Designing a minibinder against an antibiotic biosynthesis monooxygenase

The starting design is a 93-residue minibinder that lays two helices against a largely helical face of its target, an antibiotic biosynthesis monooxygenase from Paracoccaceae. Two strands and a loop complete the interface. All structures and binding changes described here come from computation, not from laboratory measurement.

Target sequence: MAHVMITHSVADFGTWQQAFVDALPMRQEAGEKSAQIFRDAGDPNTITGLFEWDSADRAKEYVTSARLRTAMEGAGVTSQPQVTFLDGA

Starting design: SYVVSEPAQEKFHDFALVFPAHIRLAERGEDAIIRRLLRELGAPIDEAVELLRDIRDAGATSITFRDRVGREVRIRFTLEQLRVLLAAVERLQ

Folding the sequences together gives this model.
Amino acid sequence: MAHVMITHSVADFGTWQQAFVDALPMRQEAGEKSAQIFRDAGDPNTITGLFEWDSADRAKEYVTSARLRTAMEGAGVTSQPQVTFLDGA
Amino acid sequence: SYVVSEPAQEKFHDFALVFPAHIRLAERGEDAIIRRLLRELGAPIDEAVELLRDIRDAGATSITFRDRVGREVRIRFTLEQLRVLLAAVERLQ
């Protein structure tokens, strides 16, 4: 089990949120176990996701994949995602 | 629902998984972005058109396939969404 935090900006939250729901089969196939979504308190179009993933290797493969790039383009992501791999404290 | 055949599945697996993203791009007229992303996915444009036409001709409003971990996945869309996506990919031919 690995934890991954991803932060990026979006053009429209409602559009992004529906696209995020649509991408659930893709993320589950890639190894996602859970997702929590947060909107930045100072800029509600900056989105941070906190994900549990099967393994760090699977998560790394996913975050560099063409299918994630396609999903993000379709979702209206407007910045290069910041990806942080996290260990438990 | 349209079932993606096993021979087509290797080439179009990821295309099917992100089908809603392609629909959104097509609805925004982002043809050049669609061309680039299809190339990155390894989905040849002529074959993507062929697949989309088969789905249209079947009258389907969803596609079904088995993912790489053995789950059955069903991706839903409207006939209008399919029409818009097919037109966009045909323009790329």

The binder's first helix runs across target Asp22, Pro25, Met26, Arg67, Thr70 and Gly74. Its second helix meets target Ala66, Arg69 and Glu73, while the strands and loop reach Pro25, Gln28 and Glu29. Every mutation is made in the binder, and each mutant is compared with the working design, the best one so far.

According to the prediction, Arg24Met + Leu41Lys makes the binder much worse at holding the target. No reliable pose emerges. Arg24, in the first helix, had formed a salt bridge with target Asp22, and Leu41, in the second, had rested against target Ala66 and Arg67. Methionine cannot supply that charge, and lysine may be repelled by the arginine, so either could be responsible.

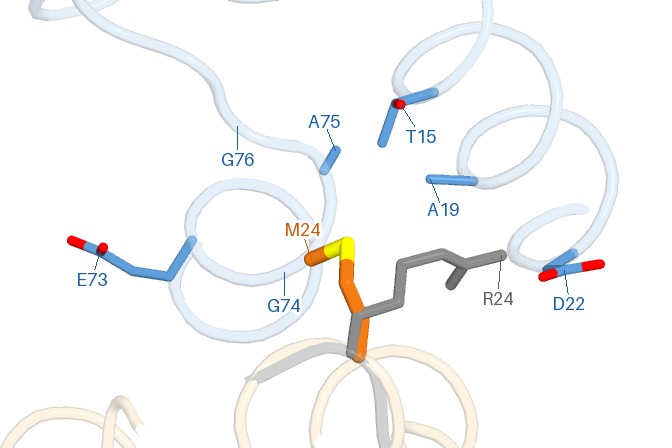
Arg24Met overlaid on the earlier pose near target Asp22 and Gly74, with the old side chain gray, the new one orange and target residues blue. The close-ups each come from a single predicted structure, whose polar contacts are dashed; some don't hold up in repeat predictions, and the text doesn't count them.

In this binder, Ala21Ser + Ile33Gln is predicted to reduce binding. Serine keeps the first helix's contact with target Thr70, but glutamine in the second helix only grazes target Glu73, where isoleucine had packed. Both mutations add polarity at packing positions, and their effects cannot be separated.

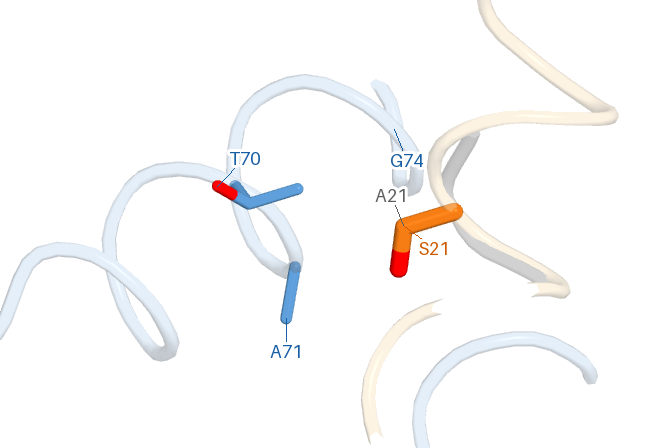
Ala21Ser beside target Thr70, Ala71 and Gly74.

After Val73Ala, the binder is expected to lose affinity. Valine, on the second strand, lay against target Pro25, and alanine makes no lasting contact. Nearby binder Arg71 also loses its hydrogen bond and packing with target Gln28, which suggests that the larger side chain helps seat this edge.

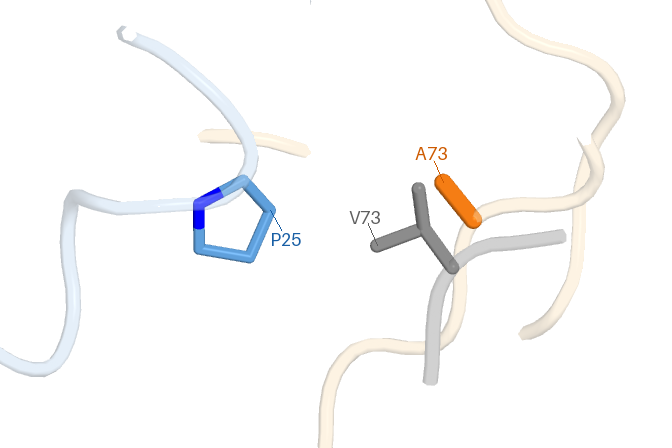
Val73Ala beside target Pro25.

The Leu25Val variant should, by the model, bind about as well as the working design. The shorter side chain in the first helix keeps target Glu73 but no longer reaches Gly74. Binder Arg28 gains a salt bridge with Glu73, perhaps offsetting some lost packing and the approach of binder Glu30 to that same negative charge. With no gain, Leu25 stays.

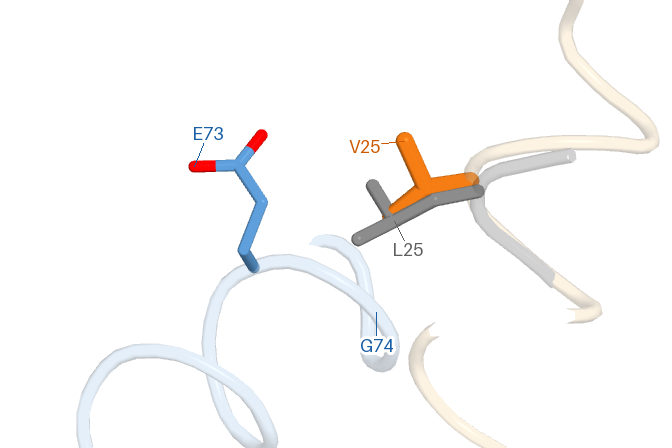
Leu25Val beside target Glu73 and Gly74.

For Leu17Phe, predicted affinity improves over the working design. Leucine in the first helix covered target Pro25 and Met26, and phenylalanine extends to Glu29 as well. Binder Val18 now touches Met26, and binder Asp14 is no longer close to the like-charged Glu29. The broad ring probably fits this partly nonpolar patch better. This mutant becomes the working design.

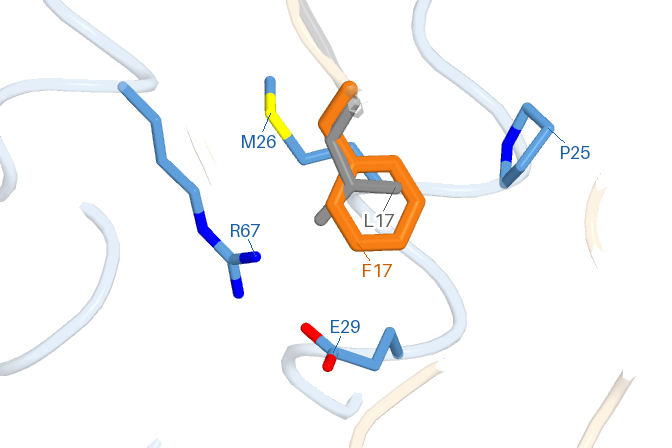
Leu17Phe among target Pro25, Met26, Glu29 and Arg67.

The prediction has Asp14Gly + Phe17Leu holding the target far less well. Glycine gives up the first helix's salt bridge with target Arg67, and leucine removes the ring, though it still touches target Pro25, Met26 and Glu29. The pose shifts, with binder Val18 and Ala21 leaving target Thr70. Glycine may also destabilize the helix.

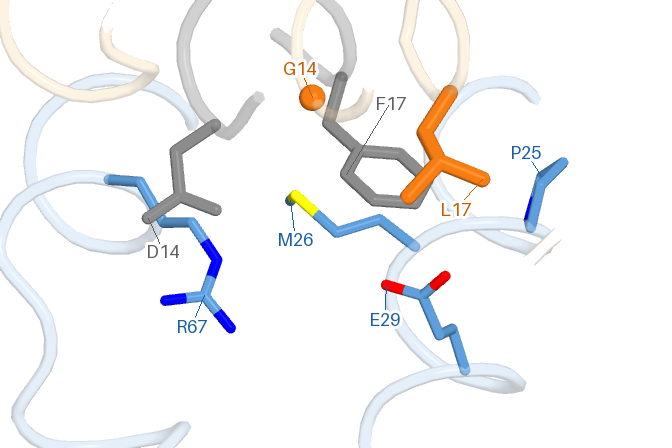
Asp14Gly + Phe17Leu near target Pro25, Met26, Glu29 and Arg67.

In the same background, Asp14Leu + Phe17Leu sharply reduces computed binding. Leu14 merely brushes target Glu29 and Arg67, Leu17 loses target Met26, and the pose again shifts. Leucine suits a helix, so glycine's flexibility cannot explain both mutants. Since Leu17 sat well in the starting design, the missing salt bridge is the likely cause of the shift.

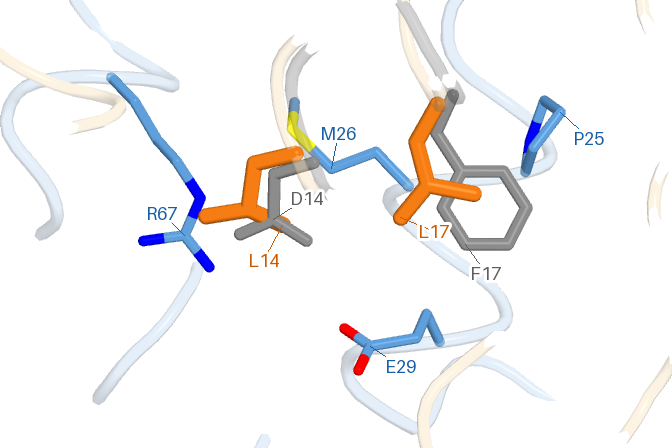
Asp14Leu + Phe17Leu near target Pro25, Met26, Glu29 and Arg67, with the old binder overlaid on the new pose.

With Leu41Ile + Asp67Glu, the model expects a large loss of affinity. It cannot place the binder with confidence. Isoleucine changes the shape presented to target Ala66 and Arg67, while glutamate lengthens an acidic side chain on the first strand that already lies near target Glu29. Poorer packing and stronger repulsion are both plausible.

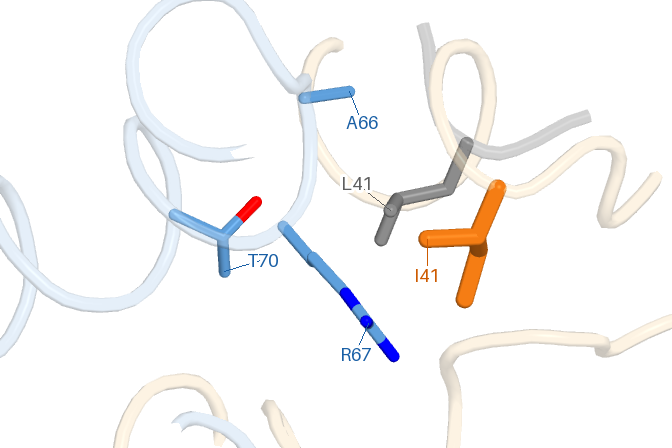
Leu41Ile overlaid on the earlier pose near target Ala66, Arg67 and Thr70.

The Arg71Glu variant is predicted to bind far less tightly. Again there is no dependable pose. In the working design, this second-strand arginine only skims target Gln28 and Glu29, so direct contacts explain little. Charge acts over a distance, however, and a new negative group near Glu29 may be repelled.

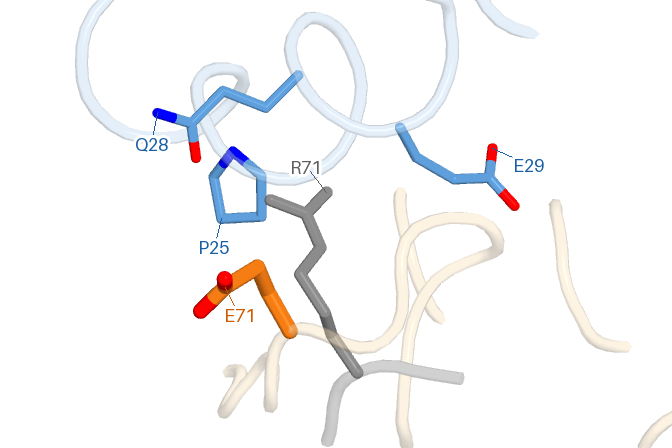
Arg71Glu overlaid on the earlier pose near target Pro25, Gln28 and Glu29.

For Glu40Thr, computed affinity is greatly diminished. Glutamate in the second helix paired with target Arg69, whereas the short, neutral threonine packs against target Ala66. The neighboring salt bridge between binder Arg36 and target Glu73 disappears too. The new packing appears to be a poor exchange for two charge pairs.

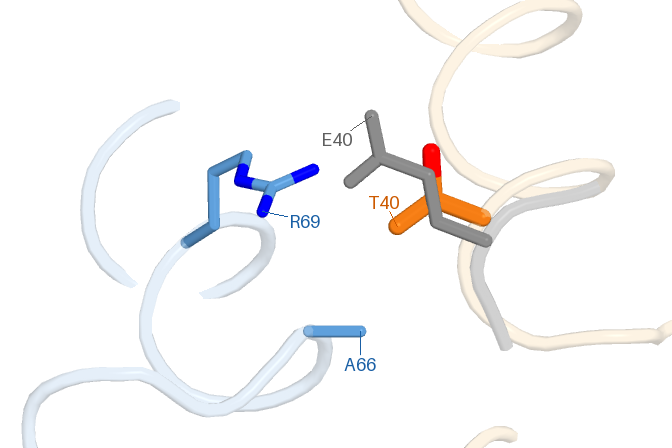
Glu40Thr beside target Ala66 and Arg69.

According to the model, Asp14Phe + Val73Glu leaves the binder much worse at holding the target. No credible pose is found. Phenylalanine removes the charge partner of target Arg67, and glutamate puts a charge where valine met the nonpolar target Pro25. Earlier mutants suggest that both positions are sensitive, and either could account for the loss.

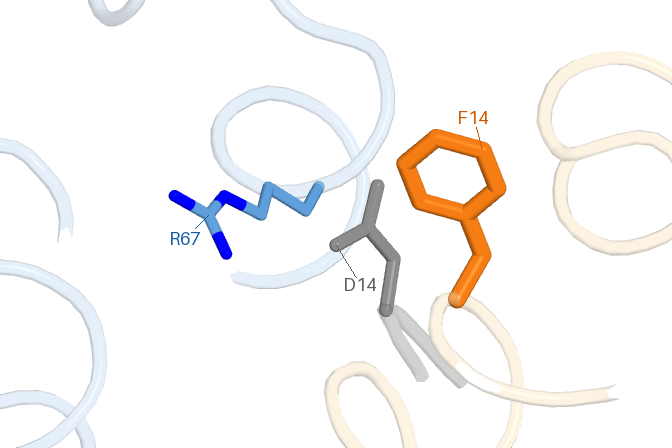
Asp14Phe overlaid on the earlier pose beside target Arg67.

In this binder, Val18Asn + Val69Asn boosts predicted binding. Asn18, in the first helix, keeps valine's packing with target Met26 and Thr70 and makes a hydrogen bond to the backbone of target Arg67, which valine's side chain cannot do. In the loop, Asn69 lightly touches target Gln28 and Glu29, where valine had no steady contact. The hydrogen bond is an attractive explanation, but neither mutation is tested alone. Both enter the working design.

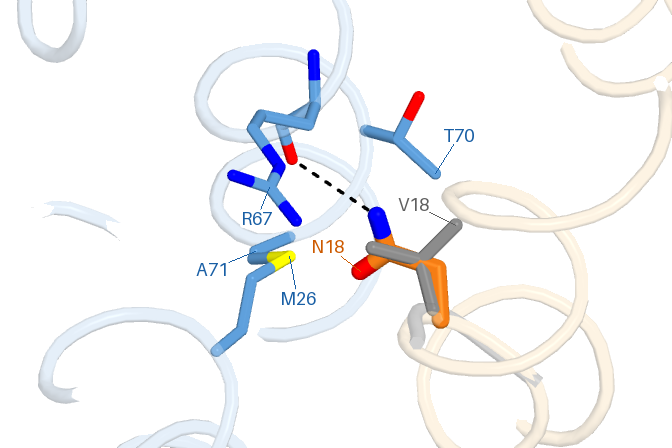
Val18Asn among target Met26, Arg67, Thr70 and Ala71.

After Ala21Thr, modelled affinity falls steeply. Threonine adds contacts with target Ala71 and Gly74 to alanine's contact with Thr70. Yet along the same helix, binder His22 loses target Thr70, Arg24 loses Gly74 and Leu25 loses Glu73. The larger, polar side chain may wedge the helices apart, showing how extra contacts at one residue can cost its neighbors.

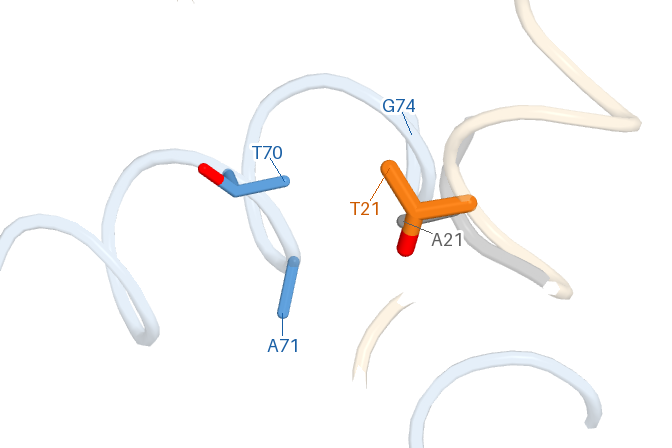
Ala21Thr beside target Thr70, Ala71 and Gly74.

The Phe17Leu + Asn18Val variant should bind less tightly, in the model, than the working design. Restoring the two starting residues removes the ring's contact with target Glu29, along with position 18's packing on Met26 and its hydrogen bond to Arg67. Binder Asn69 gains a hydrogen bond to the backbone of Glu29, but this evidently does not compensate.

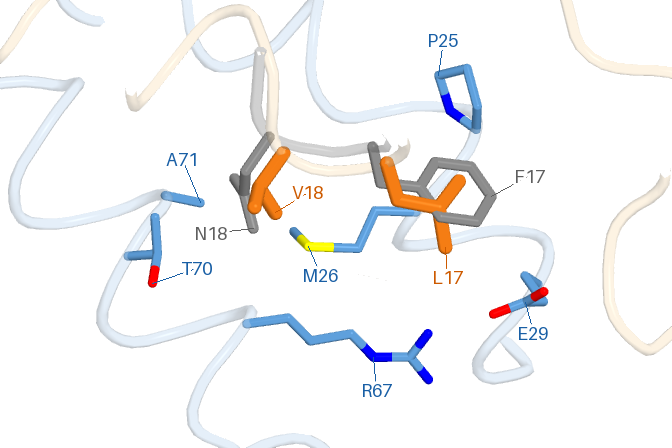
Phe17Leu + Asn18Val near target Pro25, Met26, Glu29, Arg67 and Thr70.

For Leu41Ile alone, predicted affinity is diminished. Leucine packed against target Ala66, which isoleucine scarcely reaches, probably because it branches closer to the backbone. The loss is smaller than with Leu41Ile + Asp67Glu, hinting that Asp67Glu added to that one, although the working design has since changed.

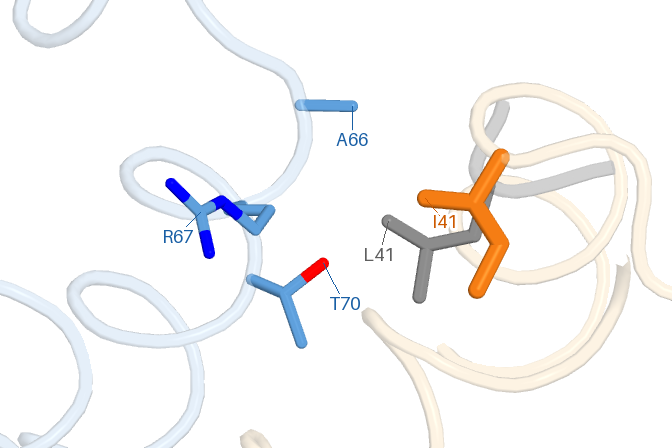
Leu41Ile beside target Ala66, Arg67 and Thr70.

By the prediction, Phe17Lys makes the binder far worse at holding the target. The model settles on no pose. Although lysine could in principle pair with target Glu29, it replaces the ring over Pro25 and Met26 with a flexible, charged chain, which that nonpolar surface probably accommodates poorly.

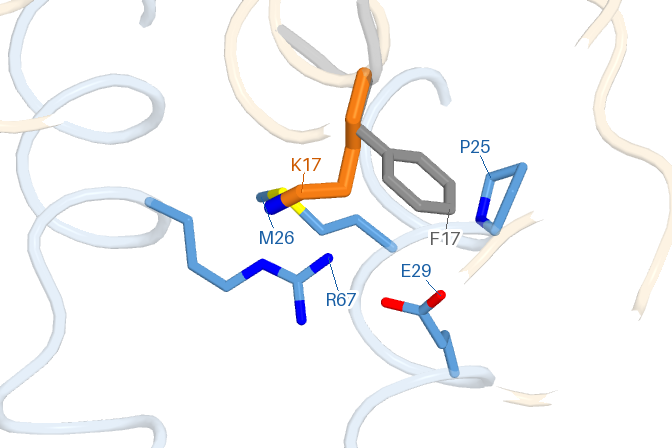
Phe17Lys overlaid on the earlier pose near target Pro25, Met26, Glu29 and Arg67.

In this binder, Phe17Met is expected to reduce binding. Methionine touches the same target residues, Pro25, Met26 and Glu29, so the contacts alone do not explain the drop. Taken with leucine and lysine, it suggests that nonpolar character helps here and that a rigid, flat ring helps more.

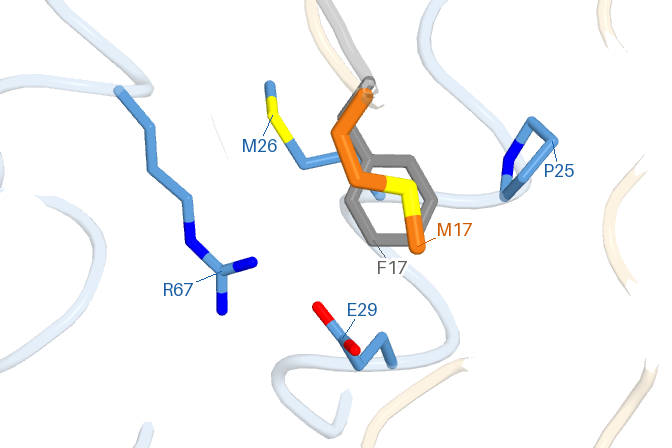
Phe17Met among target Pro25, Met26, Glu29 and Arg67.

The best design overall carries Leu17Phe + Val18Asn + Val69Asn. It is predicted to bind better than the starting design, with a confidently modelled interface.

Final design: SYVVSEPAQEKFHDFAFNFPAHIRLAERGEDAIIRRLLRELGAPIDEAVELLRDIRDAGATSITFRDRNGREVRIRFTLEQLRVLLAAVERLQ

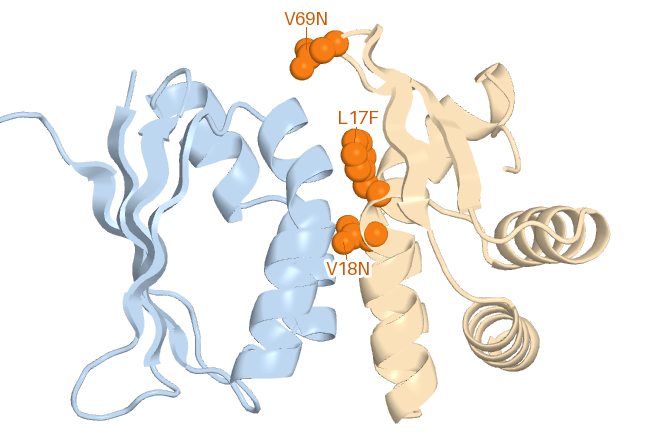
The final complex, with the target pale blue, the binder pale orange and the side chains that differ from the start as orange spheres.

Against this target, the predictions favor a closely fitted first helix. They prefer phenylalanine at binder position 17, over target Pro25 and Met26, and a small alanine at 21, against target Thr70. Asn18, which reaches the backbone of target Arg67, is favored together with Asn69. Leucine suits position 41, valine does better than alanine at 73, and position 25 accepts leucine or valine.

Around this packing, the predictions favor complementary charges: binder Glu40 for target Arg69, binder Arg71 near target Glu29 and, on the evidence of paired mutations, binder Asp14 for target Arg67. The bridges from binder Arg24 to target Asp22, Arg36 to Glu73 and Arg68 to Glu29 persist, though none is tested alone. The changes to avoid are those that break these pairs, add negative charge near target Glu29, put a charge at position 17 or enlarge position 21.